The surface to be bound here poses a mixed chemical problem. Aromatic and sulfur-containing side chains, which tend to seek cover from water, lie beside arginines and lysines, which need water or a polar partner. A binder has to accommodate both at once. The target is zinc finger MYM-type protein 5-like from Sipha flava, possibly a single domain of it, and the binder is an 81-residue minibinder.

Target sequence: MYGHPTADIKLEMTNISDLVSDIIFNKYKIRDPYYWPEKISNSFREYCTQKGPEFFQNKNDDFKQSARLYDHKRLFTASMFKRTLPNGEIGDRKWVMYSIKQGSIYCFMCKLFSSRLNSLFVSKGFDNWKKYEKLS

Starting binder: QKKKKKKKLSEEEIAELLIINFDKLDSIKDIHKNEENYDEIITNEVESFFKKILEKVDDEELKAFLRNFKKNLIKFYLSNQ

Modelled complex:
Amino acid sequence: MYGHPTADIKLEMTNISDLVSDIIFNKYKIRDPYYWPEKISNSFREYCTQKGPEFFQNKNDDFKQSARLYDHKRLFTASMFKRTLPNGEIGDRKWVMYSIKQGSIYCFMCKLFSSRLNSLFVSKGFDNWKKYEKLS
Amino acid sequence: QKKKKKKKLSEEEIAELLIINFDKLDSIKDIHKNEENYDEIITNEVESFFKKILEKVDDEELKAFLRNFKKNLIKFYLSNQ
Repeated sequence: MYGHPTADIKLEMTNISDLVSDIIFNKYKIRDPYYWPEKISNSFREYCTQKGPEFFQNKNDDFKQSARLYDHKRLFTASMFKRTLPNGEIGDRKWVMYSIKQGSIYCFMCKLFSSRLNSLFVSKGFDNWKKYEKLS
Repeated sequence: QKKKKKKKLSEEEIAELLIINFDKLDSIKDIHKNEENYDEIITNEVESFFKKILEKVDDEELKAFLRNFKKNLIKFYLSNQ
């Protein structure tokens, strides 16, 4: 029986496939900043930087989980991802990551680069929609 | 001699200022990304912003953290396509 290189190739493909499978499984949770690890490793930071902030924004949600009752019901809205540029064009606030699980927002750069910063935008999620209007 | 009293920033206030600065940096990128001086514009803005923040922070561990944040932020905005 001749030596079959397929066995070595399959072993390499299995090892790569296992690594890819672990990344893909974490990908569904990783899109939601609520599930990000509490300690941000250099490899995780590199992954998120390579993916870019848009991957984590979750703009296509209906934002039902964001509803909060203050003096009246307030919620996060799709327009809260937007800003008006000086030239009148509409730009995107790329720092904004909406957590579907929590119904709150996190700051992409803050959570990646300042995980020790004691702020709702890093730790527990920010959900004060009235204050958000004043920050903009 | 005029001396301004400088209030020290809480960590929550620092986060809020960073977010406002990110909106400004995103605007700079949207307008200037393809210009020859883009790297200089981004670097100068981030350096100026962090200089102002660091003047209002006494905790040396937090200062070291913010200096590292500054470096990562510059790298992030310069590494775009």

Nothing here is measured: all structures and effects are computed predictions.

The binder meets the target with its first and third helices. The first runs past the target's Leu117, Trp95 and Arg83, while the third lies against the target's Met109 and Phe113. Each design carries a pair of swaps in the binder and is compared with the template, meaning the best sequence so far. The starting binder is the first template.

The predicted annotation for p.Ala15Asn + p.Asp26Tyr is strongly affinity-reducing. In the template's first helix, Ala15 only grazes the target's Leu117 and Ser119, and the backbone of Asp26 hydrogen-bonds to the target's Arg83. The variant cannot be placed reliably on the target, so there are no new contacts to read. Crowding at position 15 and the loss of an acid near arginine are both possible causes.

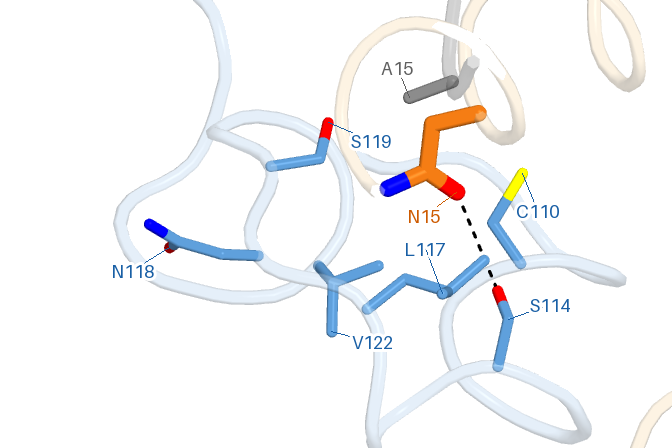
The p.Ala15Asn swap, with the old side chain in gray, the new one in orange, and target residues including Leu117, Asn118 and Ser119 in blue. These views use one predicted model apiece and draw its polar contacts as dashes; a bond that most other predictions lack is treated as absent in the text.

According to the prediction, p.Leu18Glu + p.Tyr77Arg makes the binder much worse at holding the target. The binder's Leu18 rests on the target's Cys110, and its Tyr77, in the third helix, brushes the target's Met109. Again no dependable pose emerges. Both swaps bring charge next to nonpolar surface, where shedding water is probably costly.

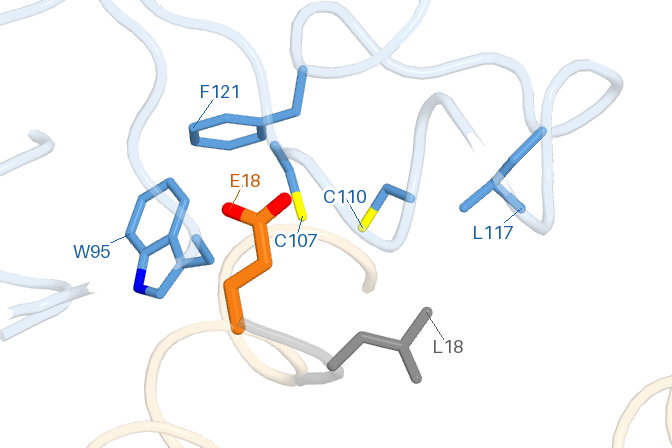
The p.Leu18Glu swap laid onto the template's pose, with the target's Trp95, Cys110 and Leu117.

Against the target, the p.Glu16Ala + p.Asp26Asn variant is predicted to perform far below the template. The binder's Glu16 forms a salt bridge with the target's Lys131 and leans on Leu135; alanine keeps only a faint touch on the latter. Asn26 loses the backbone hydrogen bond to the target's Arg83 and merely skims Lys94, while the binder's Phe65 leaves the target's Phe113 and Ser114. Removing two acids that face basic residues may be the problem.

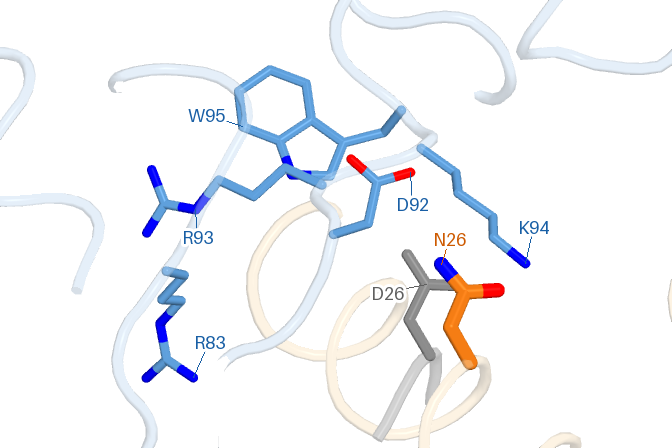
The p.Asp26Asn swap, with the target's Arg83, Arg93 and Lys94.

In our computational screen, p.Glu12Gln + p.Leu62Arg is predicted to weaken binding sharply. Gln12 keeps the glutamate's hydrogen bonds to the target's Ser119 and the backbone of Leu120. Arg62, in the third helix, gives up leucine's light touch on the target's Leu117. Elsewhere, the binder's Leu18, Ser27 and Phe65 lose the target's Cys110, Arg83 and Phe113, respectively. Such scattered losses suggest a shift in how the binder sits, though either swap could cause it.

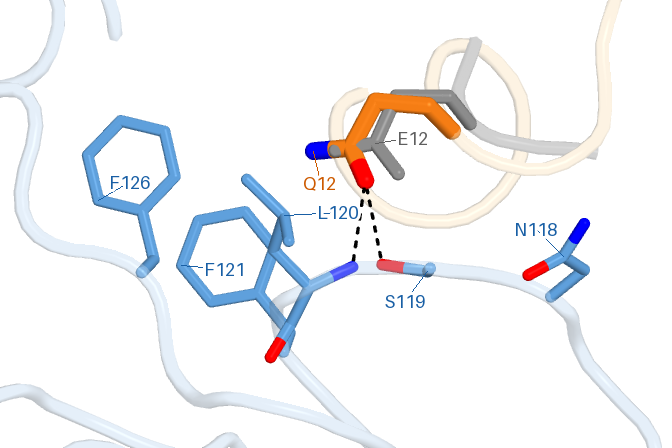
The p.Glu12Gln swap, with the target's Asn118, Ser119 and Leu120.

A quick computed pass on p.Glu16Ala + p.Ile19Lys suggests that it hurts binding badly. The template's Ile19 nestles among the target's Trp95, Cys107 and Phe121, a hydrophobic patch that seems a poor home for a charged amine. Alanine at 16 also removes the partner of the target's Lys131. The variant finds no trustworthy binding position.

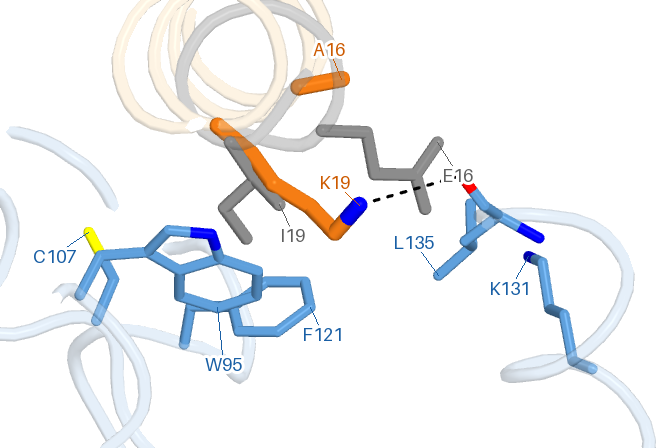
The p.Ile19Lys and p.Glu16Ala swaps, with the target's Trp95, Cys107, Phe121, Lys131 and Leu135.

The modelled annotation for p.Asp23Glu + p.Phe76Val is markedly affinity-reducing. Glu23 preserves the aspartate's salt bridge to the target's Arg93 and hydrogen bond to Trp95, and adds a bond from its own backbone to Arg83. In the third helix, Phe76 spans the target's Thr49, Phe108, Met109 and Phe113, whereas valine reaches only Met109. Neighboring packing by the binder's Phe22, Phe69 and Leu73 also thins. Losing the ring is the likelier explanation, though it is not tested alone.

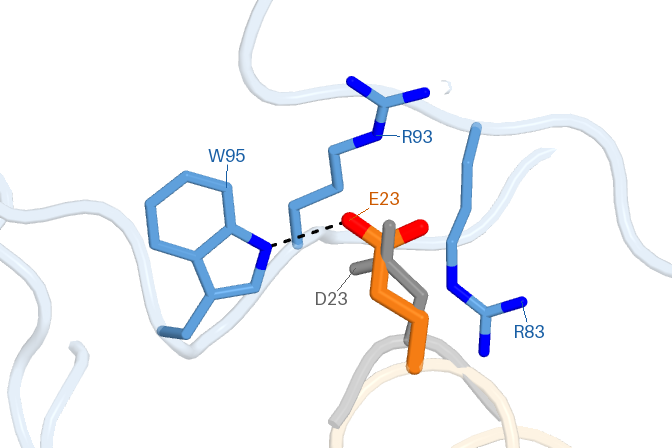
The p.Asp23Glu swap, with the target's Arg83, Arg93 and Trp95.

By the prediction, p.Leu18Phe + p.Leu73Trp leaves the binder far less able to hold the target. Phe18 retains the target's Cys110 and gains Leu117, and Trp73 lies on the target's Met109 as leucine does. However, the binder's Phe22 comes off the target's Cys110 and its Phe76 comes off Phe113. The larger rings may be displacing their neighbors, so extra hydrophobic bulk need not improve a fit.

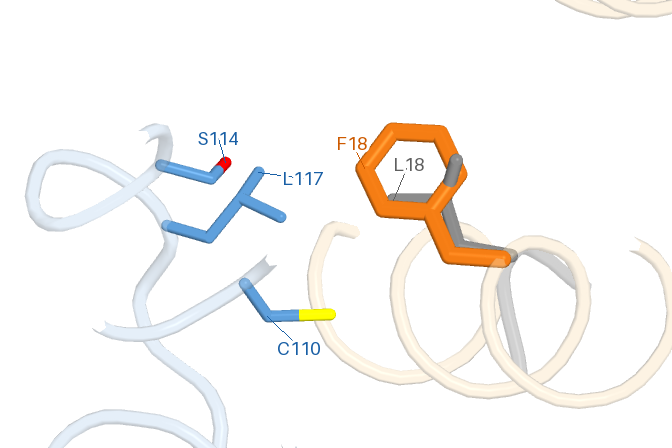
The p.Leu18Phe swap, with the target's Cys110, Ser114 and Leu117.

The p.Phe22Leu + p.Ser27Asn variant is predicted to outperform the template against the target. Leu22 keeps the phenylalanine's contacts with the target's Trp95 and Met109 but relinquishes Cys107 and Cys110. Asn27 hydrogen-bonds to the target's Arg83, as serine does. The binder's Asp26 now rests on that arginine and its Tyr77 settles on the target's Met109, although Phe65 loses the target's Phe113. A smaller residue at 22 may let the helices seat more comfortably, but the credit belongs to the pair. Both swaps are carried forward in the new template.

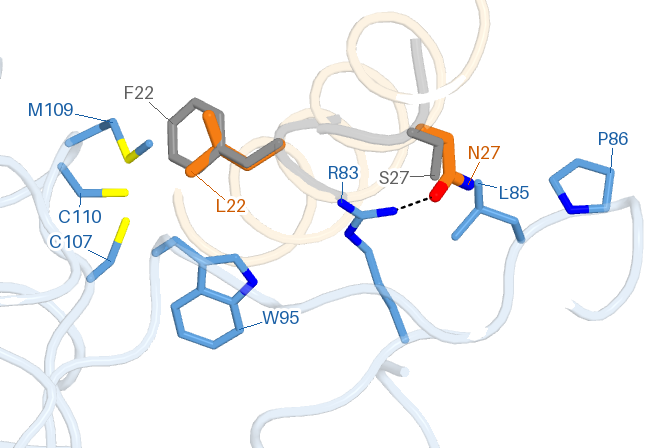
The p.Phe22Leu and p.Ser27Asn swaps, with the target's Arg83, Trp95, Cys107, Met109 and Cys110.

Our screen predicts that p.Ile19Ala + p.Ile31Lys greatly weakens binding. Ala19 still meets the target's Trp95 but falls short of Cys107 and Phe121, probably leaving that patch underfilled. Lys31 loses isoleucine's glancing contact with the target's Leu85 and Pro86. The binder's Ile20 picks up the target's Ser136, while its Asp26 slips off Arg83.

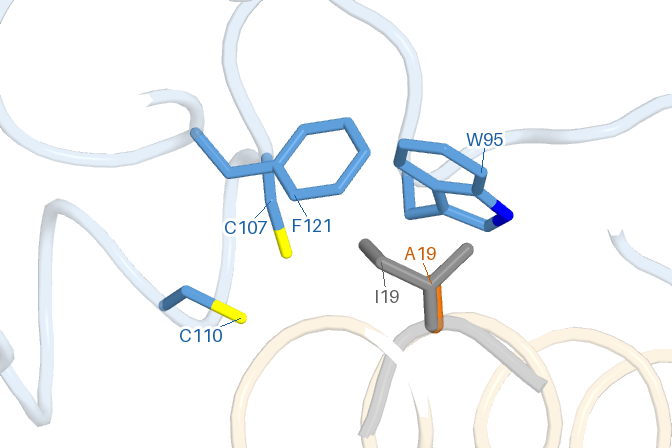
The p.Ile19Ala swap, with the target's Trp95, Cys107 and Phe121.

On a quick computed pass, p.Glu11Arg + p.Asn72Gln seems very harmful to binding. The template's Glu11 lies along the target's Leu117 and Asn118, hydrogen-bonding to the latter's backbone, and its Asn72 touches the target's Phe113. No convincing complex is obtained for the variant. Reversing a charge near the target's Arg116 is the more drastic change, but the lengthened amide cannot be excused on this evidence.

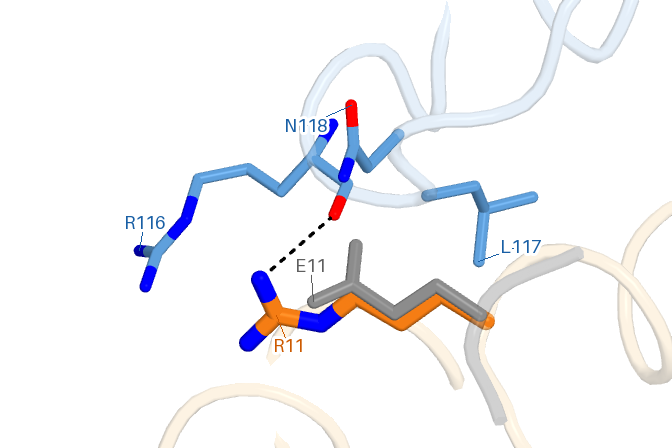
The p.Glu11Arg swap, with the target's Arg116, Leu117 and Asn118.

For p.Asp26Met + p.Phe76Trp, the predicted annotation is heavily affinity-reducing. Met26 stays against the target's Arg83, bonds to it through the backbone and also reaches Lys94, but offers neither a negative charge. Trp76 covers the same target residues as phenylalanine, which in this template include Pro53, while the binder's Tyr77 loses the target's Met109. The contacts alone do not explain so large a drop.

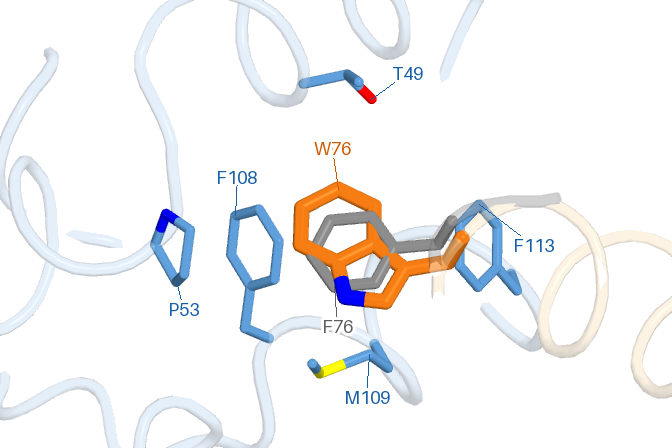
The p.Phe76Trp swap, with the target's Thr49, Pro53, Phe108, Met109 and Phe113.

According to the prediction, p.Glu12Lys + p.Asp23Glu gives the binder a much poorer hold on the target. In the template, Glu12 hydrogen-bonds to the target's Ser119 and Leu120, and Asp23 engages the target's Arg93 and Trp95. The variant's pose is too uncertain to interpret. Since Glu23 keeps those bonds in an earlier design, suspicion falls on lysine, which cannot accept hydrogen bonds as a carboxylate does. Still, both designs containing Glu23 fare poorly.

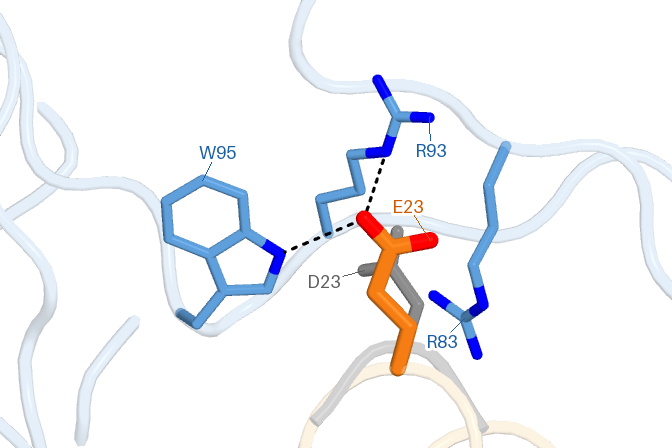
The p.Asp23Glu swap, shown beside the target's Arg83, Arg93 and Trp95.

Against the target, p.Asp30Thr + p.Tyr77Leu is expected to do far worse than the template. Thr30 trades a salt bridge with the target's Arg83 for faint contact with Leu85 and Asn87, and Leu77 no longer holds the target's Met109. The binder's Asp23 takes up a salt bridge with that arginine and its Asn27 meets the target's Pro86, but its Asp26 and Phe76 lose Arg83 and Pro53, respectively. The rearrangement apparently does not repay the losses.

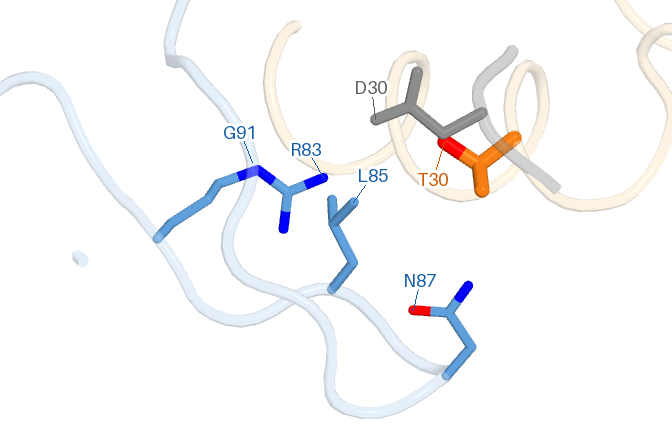
The p.Asp30Thr swap, with the target's Arg83, Leu85 and Asn87.

In the computational screen, p.Leu22Tyr + p.Ile31Lys is predicted to weaken binding substantially. Tyr22 regains the target's Cys107 and Cys110, while Lys31 again makes no lasting contact. The binder's Asp26 and Tyr77 lose their packing on the target's Arg83 and Met109, the very contacts that arrive with Leu22 and Asn27. This fits the idea that a ring at 22 hinders seating, although Lys31 may contribute too.

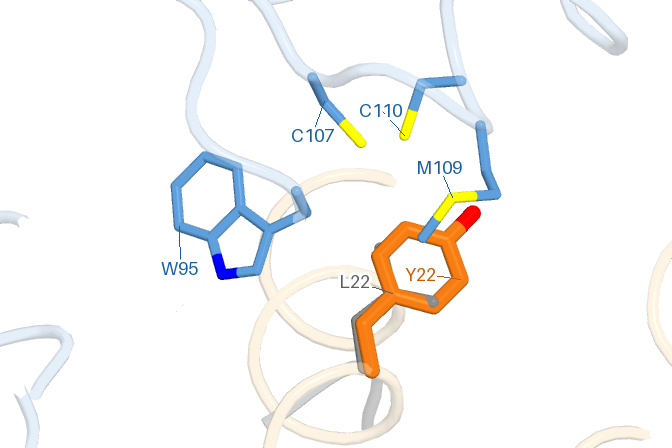
The p.Leu22Tyr swap, with the target's Trp95, Cys107, Met109 and Cys110.

A quick modelling pass finds that p.Asp26Tyr + p.Asn72Trp seems to hurt binding severely. Tyr26 lies on the target's Lys94 instead of Arg83, and Trp72 extends beyond the target's Phe113 to Thr49 and Met109. The binder's Leu62 gains the target's Leu117, but its Phe69 leaves Ser114, and both Asn27 and Asp30 lose their bonds to the target's Arg83. The added packing probably cannot replace that polar network.

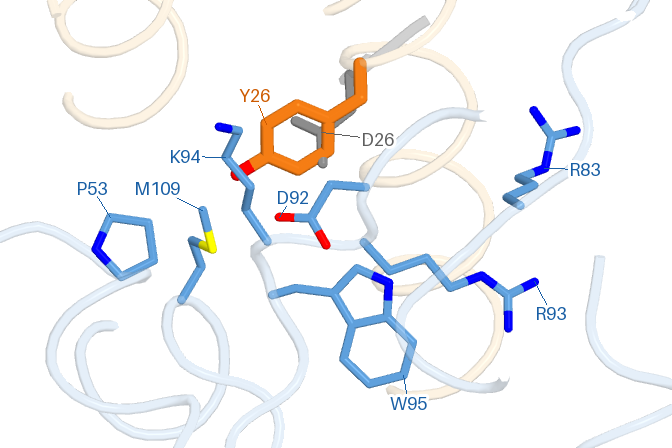
The p.Asp26Tyr swap, with the target's Arg83, Arg93 and Lys94.

The computed annotation for p.Ile19Leu + p.Tyr77Ala is strongly affinity-reducing. Leu19 touches the target's Trp95, Cys107 and Phe121 just as isoleucine does, but Ala77 cannot reach the target's Met109. The binder's Leu22 also loses that methionine, and its Phe76 loses the target's Phe113. Tyr77 may help brace this region, though the different branching at 19 could also matter.

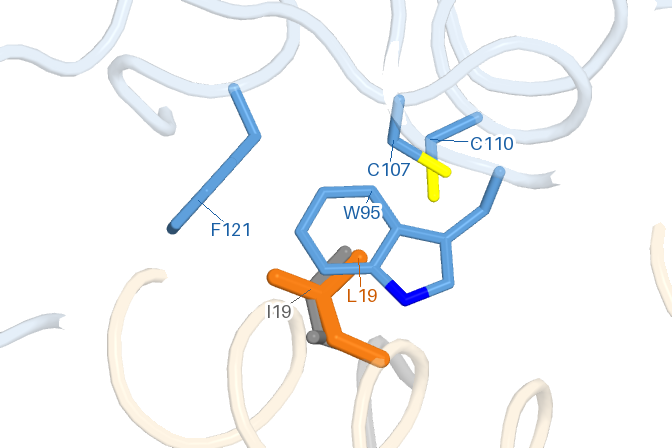
The p.Ile19Leu swap, with the target's Trp95, Cys107 and Phe121.

According to the prediction, p.Ser10Asp + p.Asp26Glu makes the binder better at holding the target. Position 10, in the loop before the first helix, has no steady contact with either side chain. Glu26 keeps the aspartate's packing on the target's Arg83, adds a salt bridge to it and reaches Lys94. The binder's Phe65 gains the target's Leu117, while its Phe76 loses Pro53. An extra methylene plausibly brings the charge within range, although Asp10 might also help by capping the helix. Both swaps are kept.

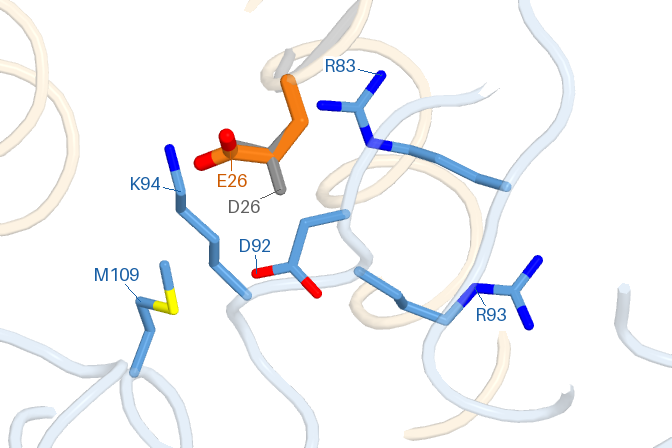
The p.Asp26Glu swap, with the target's Arg83, Arg93 and Lys94.

The best design overall is therefore p.Ser10Asp + p.Phe22Leu + p.Asp26Glu + p.Ser27Asn. It is predicted to bind far better than the starting sequence, with a confidently modelled interface.

Final binder: QKKKKKKKLDEEEIAELLIINLDKLENIKDIHKNEENYDEIITNEVESFFKKILEKVDDEELKAFLRNFKKNLIKFYLSNQ

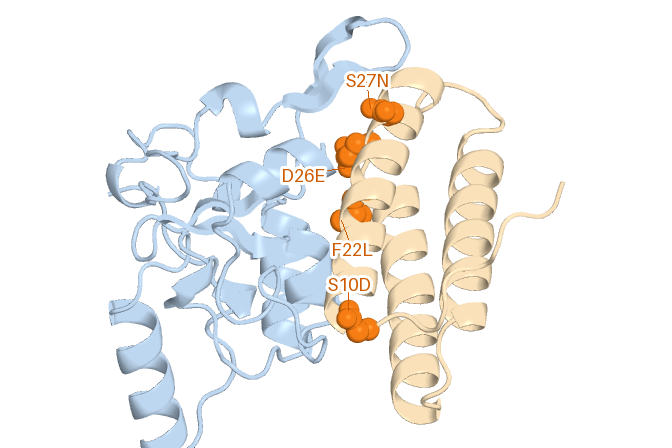
The whole final complex, with the target in pale blue, the binder in pale orange and side chains that differ from the start as orange spheres.

For this target, the predictions favor a snug hydrophobic center bordered by acids, with the caveat that every swap is judged in a pair. In the center, they favor the binder's Ile19 against the target's Trp95, Cys107 and Phe121, and a moderately sized Leu22 against Trp95 and Met109. The third helix supplies Phe65, Phe69, Leu73, Phe76 and Tyr77, covering the target from Phe108 to Leu117, with Phe76 also reaching Thr49.

At the border, the favored binder presents Glu11 and Glu12 to the target's Asn118 to Leu120 loop, Glu16 to Lys131, Asp23 to Arg93 and Trp95, and Glu61 to Arg116. Its Glu26, Asn27 and Asp30 converge on the target's Arg83, and position 26 appears to need both negative charge and reach. The predictions argue against neutralizing or reversing the interface acids, putting charge at 18 or 19, shrinking 19, 76 or 77, and adding bulkier rings at 18, 22, 72, 73 or 76.